A leucine next to a glutamate and one helical turn from an arginine stands out in the alanine-rich site on the target, a GntR family transcriptional regulator from Deinococcus. A 64-residue minibinder meets this site with two helices. All structures and changes in binding described here are computed, not measured.

Target sequence: MKGGFPLLQPIASARVVDVVRDQLRSAILAGELAPGSRLSVPELARQLGVSRSPVREAVLLLVGEGLAVEQSRRGVEVARLELSDVLELYELRIALESVAARSAAERMSGSDLAALRGVLDAQGAAAVGDAGSFRELDLRFHEIVTQTCGNARLARHAAMLAREMRLARPLMVGEPWHLRQSHEEHRTIERALRQRDGPAAENAMREHLSRVSQSVRNRHSPKP

Starting binder: ELSEEEELSLKKAKEFLKLLQKFKNKGNEEGINKLFEIYAKHADPSSDYDEFKKELQELFDKHQ

The two are predicted to dock like this:
């Protein structure tokens, strides 16, 4: 008996699964596979010229990433977030990222702060009307904070939330005035981090995420 | 009036945004991640701007 796991077999289709998953992910992120559209394994296999098994596995990996959803009678669909989903995501982000900002204030290196400042500069340039680039930079701003806070579990959970936040774009407020306000709030967070003021960084992050969440709610709530 | 550091930082941001938009429009997640790595590497105001542009061009050529 050979050591380790004698019943394990080589992963013959692992590379194909990764290629299929990457193609589907790119199509979802580019908008070529619309939110709510069906991810038919037979159709995708035919279109991609591969067997169904690696396609099924790739689709399930996308479900694990939050980019697709299993529906009991409709199969797997590209994820579509409702207002309530986005608000729930913000509740988690407020709790996790506020704590992360407090800890990051004590732990960020000079090069981490420089990277954060670079993101802010690019955000300032994008705030005048490039909401798509602003969104990517927003995700990176928050990622730097969570990745430098010293809590690896927090960082992993924040990364999953960030992936889901990519699907929230249709619900987000994207007007230049809103982007400029978010940018100013990021500058307040950065200032607290640069000053090594944990309580100020925590409060600034909480206030920022709370304001954005309320803006999303207000944008989509019925008026009395 | 912008300082020399502020002008250089703005130039880097504009170059970065041009590539970010291209990769984002194609859903090229690997390209976006590599782009951010390069941008972070050159975040220090004392970094060599010509080396920054060279690395961006190499990334763009690789992902044509």
């Amino acid at each position: 008996m050979k050591g380790g796991f004698p019943l394990l077999q080589p992963i013959a289709s692992a590379r194909v699964v990764d290629v299929v998953r990457d193609q589907l992910r790119s199509a979802i992120l580019a908008g070529e596979l619309a939110p709510g559209s069906r991810l038919s394994v037979p159709e995708l296999a035919r279109q991609l010229g591969v067997s169904r098994s690696p396609v099924r596995e790739a689709v399930l990996l996308l479900v694990g990433e939050g980019l697709a959803v299993e529906q009991s009678r409709r199969g797997v669909e590209v994820a579509r977030l409702e207002l309530s989903d986005v608000l729930e995501l913000y509740e988690l982000r407020i709790a996790l990222e506020s704590v992360a900002a407090r800890s990051a204030a004590e732990r960020m290196s000079g090069s981490d702060l420089a990277a954060l400042r670079g993101v802010l500069d690019a955000q300032g340039a994008a705030a005048v009307g490039d909401a798509g680039s602003f969104r990517e930079l927003d995700l990176r701003f928050h990622e730097i904070v969570t990745q430098t806070c010293g809590n690896a579990r927090l960082a992993r959970h924040a990364a999953m939330l960030a992936r889901e936040m990519r699907l929230a774009r249709p619900l987000m407020v994207g007007e230049p005035w809103h982007l400029r306000q978010s940018h100013e709030e990021h500058r307040t967070i950065e200032r607290a981090l640069r000053q090594r003021d944990g309580p100020a960084a925590e409060n600034a992050m909480r206030e920022h995420l709370s304001r954005v969440s309320q803006s999303v709610r207000n944008r989509h709530s019925p008026k009395p | 009036e912008l300082s020399e550091e502020e002008e250089l930082s703005l130039k880097k941001a504009k170059e970065f945004l041009k590539l970010l938009q291209k990769f984002k429009n194609k859903g090229n997640e690997e390209g976006i991640n590599k782009l951010f790595e390069i941008y972070a590497k050159h975040a220090d105001p004392s970094s060599d701007y010509d080396e920054f542009k060279k690395e961006l061009q190499e990334l763009f050529d690789k992902h044509q």

Each variant is built on and compared with the incumbent, the best design so far. Substitutions always refer to the binder.

Phe36Asp replaces a helix 2 ring that rests against target Val119, Leu137 and Arg140. Predicted affinity falls sharply, and no reliable complex emerges. A short carboxylate probably suits neither this partly nonpolar patch nor the nearby target Glu136.

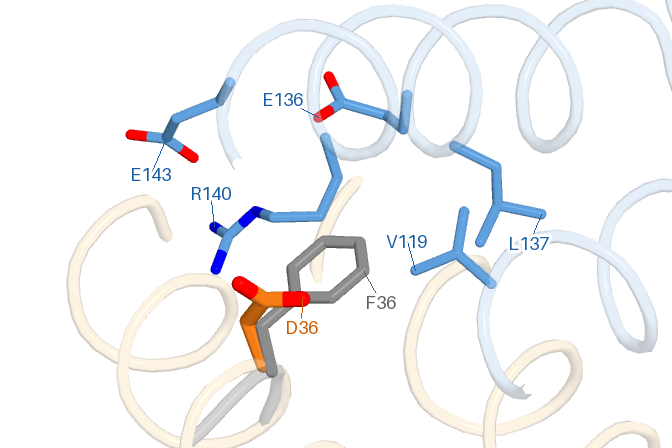
Phe36Asp overlaid on the earlier pose, with the old side chain gray, the new one orange, and target residues including Val119, Leu137 and Arg140 blue. In every panel, a dashed line is a polar contact in that particular model; the discussion ignores those that don't recur across predictions.

On helix 1, Leu20Ser changes a residue lying against target Ser133, Glu136 and Leu137. The variant scores far below the incumbent and cannot be placed with confidence. Serine is likely too small and polar to replace the leucine's packing.

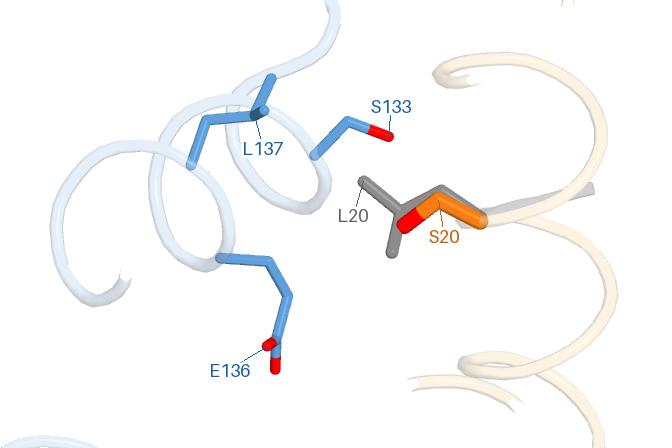
Leu20Ser overlaid on the earlier pose, beside target Ser133, Glu136 and Leu137.

Asn33Asp+Phe36Ile alters an asparagine hydrogen-bonded to target Arg140 and the ring touching target Val119, Leu137 and Arg140. The pair is predicted to diminish binding greatly, leaving the docking uncertain. Either the added charge or the branched isoleucine could be responsible.

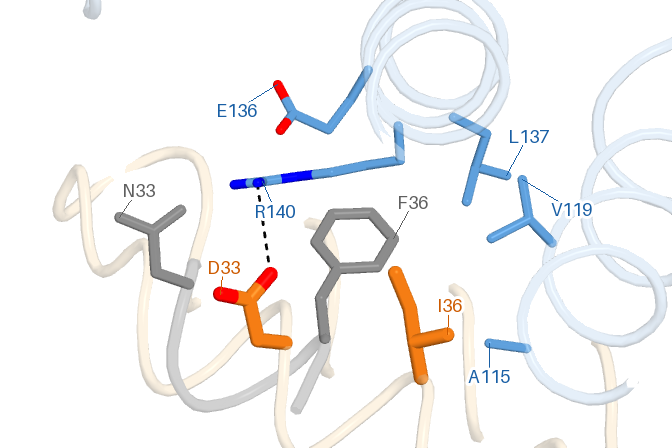
Asn33Asp+Phe36Ile with target Val119, Glu136, Leu137 and Arg140.

Ser9Arg+Phe36Lys exchanges the same ring along with a helix 1 serine that hydrogen-bonds to target Asp121. Predicted affinity rises, and the variant becomes the incumbent. Binder Arg9 forms a salt bridge with target Asp121 and leans on Arg117 despite their like charges. Binder Lys36 pairs with target Glu136, near the positive Arg166, while binder Tyr39 loses contact with target Ala122. The salt bridges plausibly outweigh these costs, though neither substitution can be credited alone.

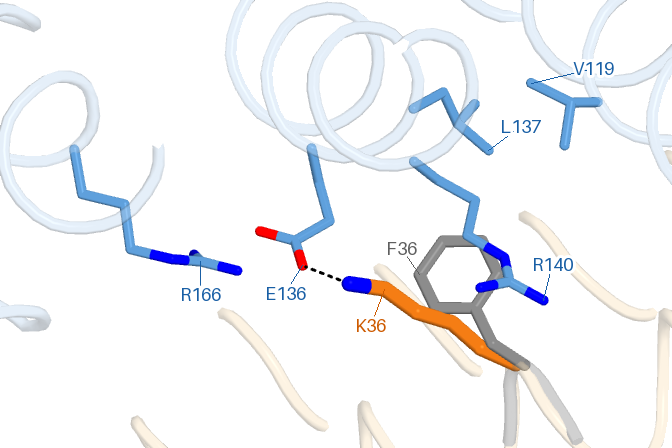
Phe36Lys with target Glu136, Leu137, Arg140 and Arg166.

Lys24Glu+Lys36Leu replaces a helix 1 lysine touching target Gly132 and Ser133, and the lysine paired with target Glu136. This variant scores below the incumbent. The binder docks differently, with its Leu36 against target Ala115 and its Glu24 bridging to target Arg140, close to the like-charged Glu143. The new arrangement apparently does not repay the contacts given up.

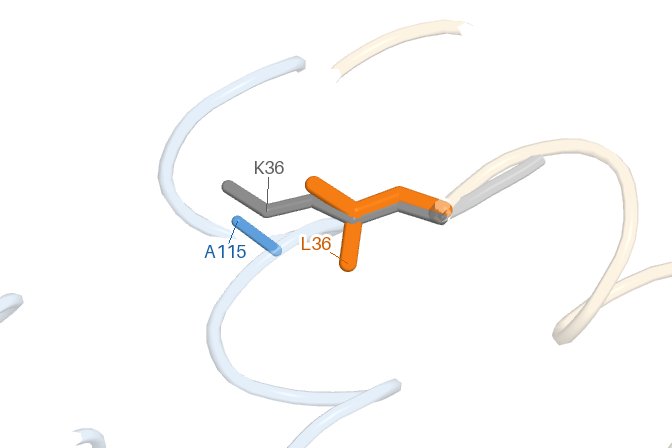
Lys36Leu near target Ala115, with the old binder overlaid on the new pose.

Ala43Tyr changes a helix 2 residue that sits against target Ala114. Predicted affinity falls steeply, with no dependable binding mode. The helices probably approach too closely here to admit a large ring.

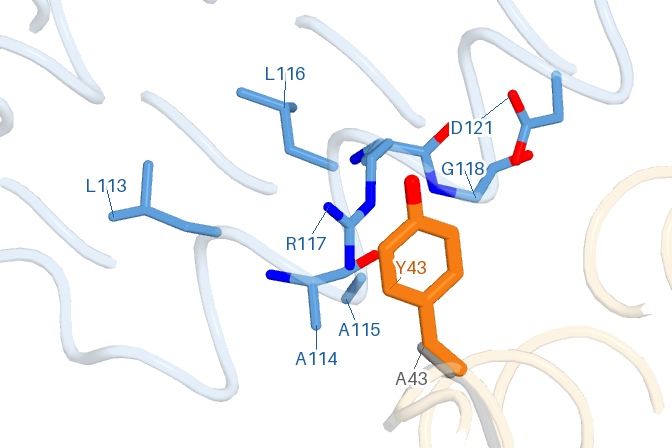
Ala43Tyr overlaid on the earlier pose, near target Ala114, Ala115, Arg117 and Gly118.

Gln21Arg replaces a helix 1 glutamine that touches and hydrogen-bonds to Asp130 in a target loop. The substitution is predicted to boost binding and is carried forward. The arginine keeps the packing and forms a salt bridge with that aspartate, suggesting that a charged partner serves it better than a neutral amide.

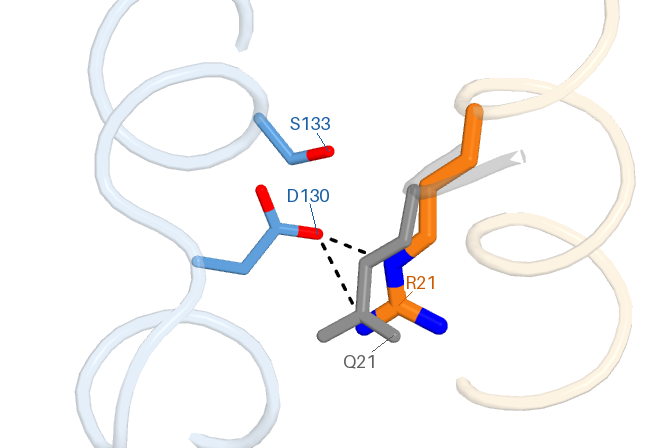
Gln21Arg with target Asp130 and Ser133.

In Leu17Ile+Lys24Asn, the original helix 1 leucine covers target Ala122, Ala125 and Ala126, and the lysine meets target Gly132 and Ser133. The variant scores far below the incumbent, and its placement is unresolved. Both new residues favor helices less than those they replace, which may unsettle helix 1.

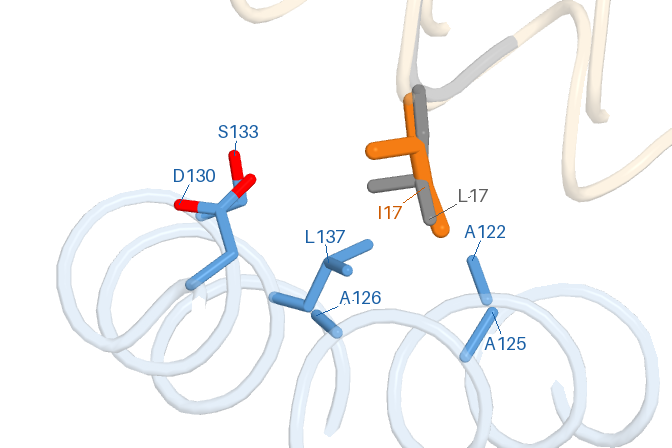
Leu17Ile overlaid on the earlier pose, facing target Ala122, Ala125 and Ala126.

Lys24Gln+Glu29Pro changes that lysine again, together with a helix 2 glutamate that has no lasting target contact in the incumbent. Predicted affinity is essentially unchanged, and the incumbent stays. Binder Gln24 hydrogen-bonds to target Ser133 and the backbone of Gly132, while the proline rests on target Ser26. A long polar side chain seems able to stand in for the lysine, and proline is often tolerated at the start of a helix.

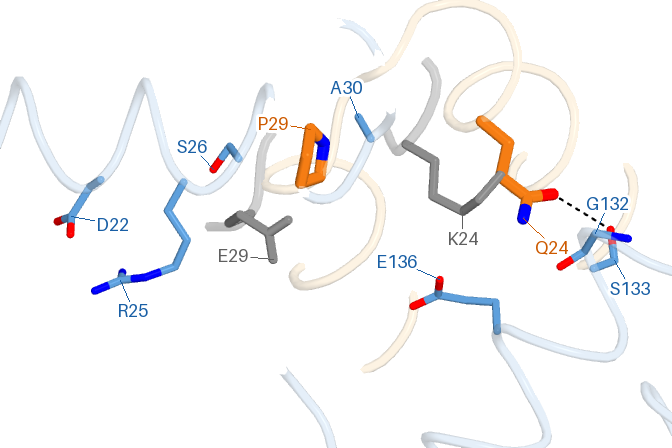
Lys24Gln+Glu29Pro with target Ser26, Gly132 and Ser133.

Lys24Gly removes the side chain that lies along target Gly132 and Ser133. It is predicted to diminish binding severely, and no convincing complex forms. Lost packing and a more flexible helix end are both plausible causes.

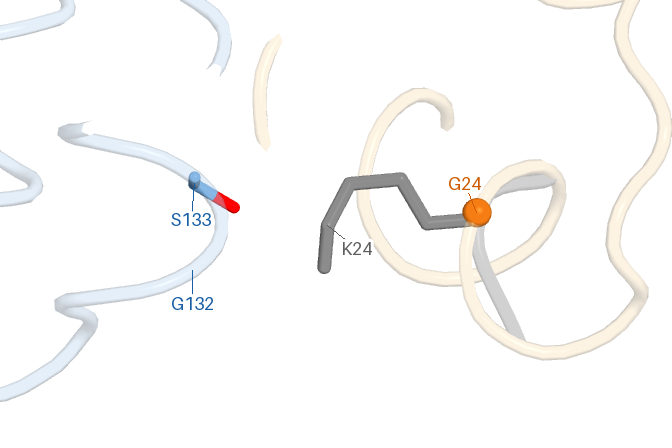
Lys24Gly overlaid on the earlier pose, beside target Gly132 and Ser133.

Glu29Gln neutralizes the glutamate that lacks a consistent partner on the target. The variant scores about level with the incumbent and is not kept. The glutamine only grazes target Ser26, Glu136 and Arg166, as expected of a peripheral position.

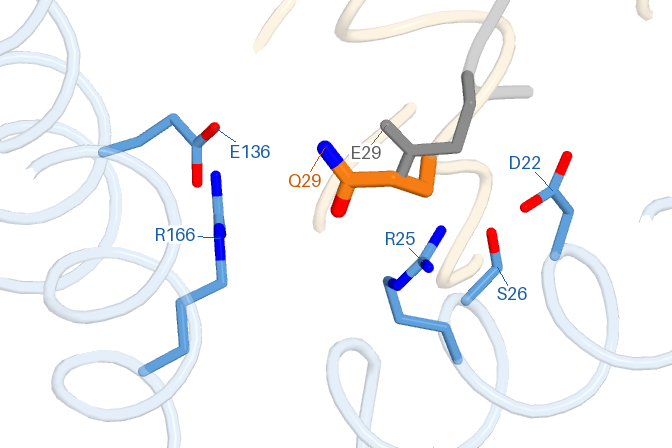
Glu29Gln with target Ser26, Glu136 and Arg166.

Leu20His+Ala43Met alters both helices, at residues now touching target Ser133 and Ala114, respectively. Predicted affinity falls a long way, and the binder finds no definite position. Polarity at binder position 20 and bulk at 43 have each been costly alone, so either may contribute.

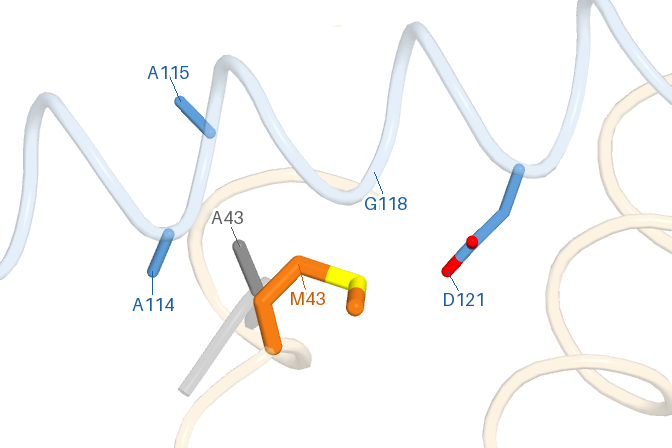
Ala43Met with target Ala114, Ala115, Gly118 and Asp121.

Leu10Arg replaces a helix 1 leucine that makes no persistent contact with the target. The variant scores below the incumbent. The arginine makes none either, so the contacts do not explain the loss.

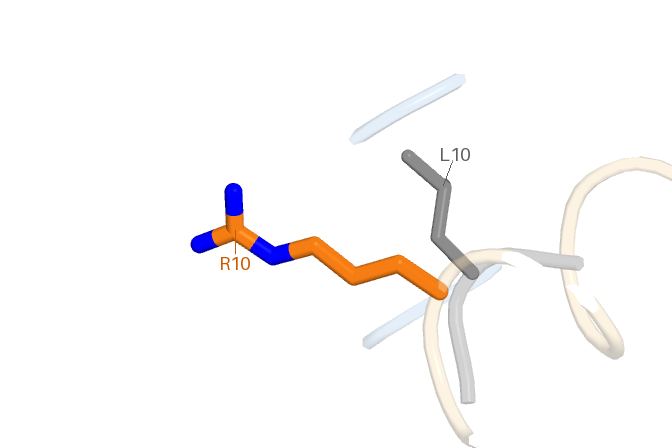
Leu10Arg, with no target residue near enough to be drawn.

Lys36Phe+Asp48Ser exchanges the lysine that bridges to target Glu136 and now also touches Arg140, plus a loop aspartate with no stable target contact. Predicted affinity rises, and both substitutions enter the incumbent. The restored ring lies against target Leu137 and Arg140, while the serine remains unengaged. Binder Leu20 regains target Glu136 and Leu137, and binder Lys24 also reaches Glu136. Closer nonpolar packing is a likely reason, although an effect of the loop change cannot be excluded.

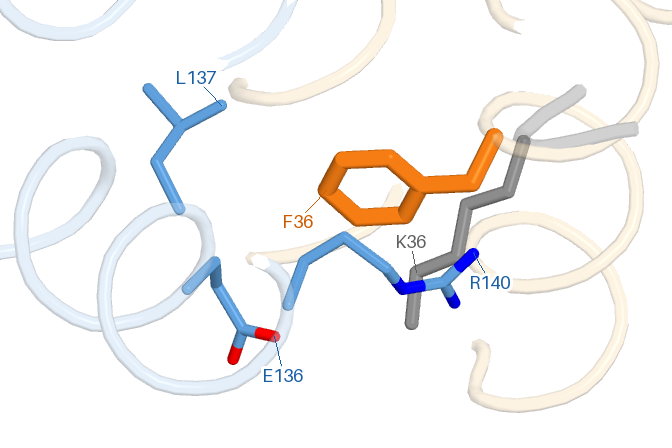
Lys36Phe with target Glu136, Leu137 and Arg140.

Arg9Ala+Gly27Pro replaces the arginine that touches target Arg117 and pairs with Asp121, and a loop glycine whose backbone hydrogen-bonds to target Ser26. The combination is predicted to diminish binding. The alanine merely brushes target Asp121, the proline meets target Ser26 without the hydrogen bond, and binder Tyr39 recovers contact with target Ala122. Losing either polar interaction could account for the decline.

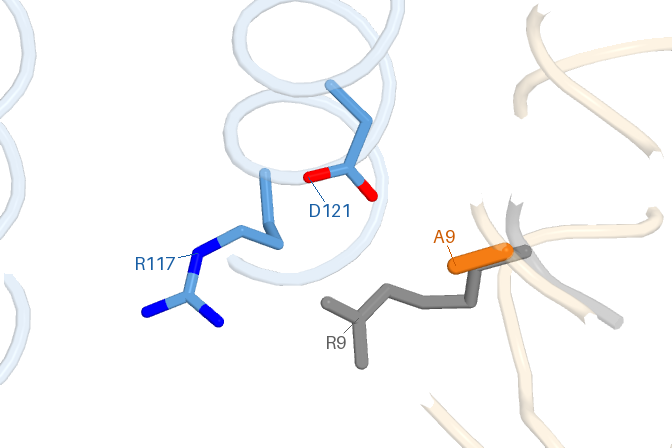
Arg9Ala with target Arg117 and Asp121.

Leu17Phe+Lys24Thr changes the leucine over target Ala122 and Ala125 and the lysine along target Gly132, Ser133 and Glu136. The variant scores far below the incumbent, without a trustworthy docked structure. The ring may crowd the flat alanine surface, or threonine may lack the necessary reach.

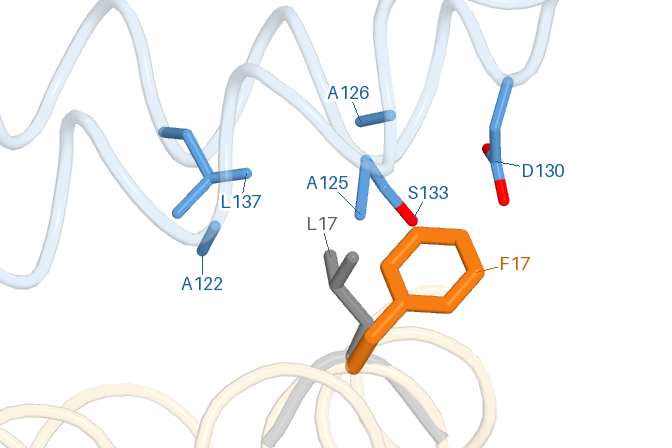
Leu17Phe with target Ala122, Ala125, Ala126 and Leu137.

Lys24Glu+Tyr39Arg alters the same lysine and a helix 2 tyrosine that lies on target Gly118 and hydrogen-bonds to its backbone. Predicted affinity falls heavily, and the complex is poorly defined. The glutamate may be repelled by target Glu136, and arginine may cover the exposed backbone less well than a flat ring, but the two effects are not separated.

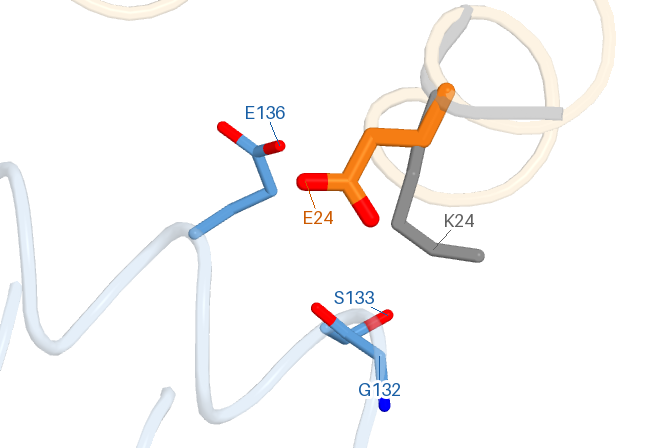
Lys24Glu overlaid on the earlier pose, near target Gly132, Ser133 and Glu136.

The best design overall is Ser9Arg+Gln21Arg+Asp48Ser, with binder position 36 back at its original phenylalanine. It scores far above the starting binder, and its interface is predicted with confidence.

Final binder: ELSEEEELRLKKAKEFLKLLRKFKNKGNEEGINKLFEIYAKHADPSSSYDEFKKELQELFDKHQ

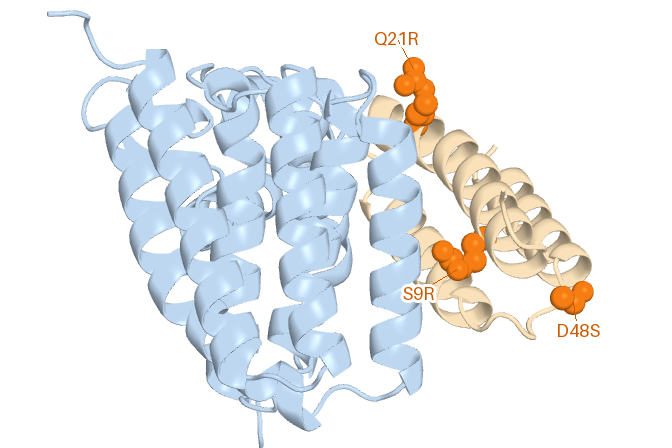
The final complex, with the target pale blue, the binder pale orange, and the side chains of Ser9Arg+Gln21Arg+Asp48Ser as orange spheres.

Against this target, the predictions favor a closely fitted nonpolar core with positive residues at its rim. On binder helix 1, Ala13, Phe16, Leu17 and Leu20 cover the target surface around Ala122, Ala125 and Leu137, although the first two are untested by substitution. On helix 2, the preferred residues are phenylalanine at 36 against target Leu137 and Arg140, tyrosine at 39 over target Gly118, and a small alanine at 43 opposite target Ala114. Lysine is a workable alternative at 36. At the rim, arginines at binder positions 9 and 21 pair with target Asp121 and Asp130, with the cleaner evidence for 21. Binder position 24 appears to need a long polar side chain, lysine or glutamine, and Gly27 supplies a backbone hydrogen bond to target Ser26, while position 29 is permissive.

The predictions disfavor aspartate at binder position 36, serine at 20, glycine at 24, bulk at 43 and, for unclear reasons, arginine at 10. Reshaping Leu17, replacing Tyr39 and placing an acid at 24 also look unfavorable, though that evidence comes only from paired substitutions.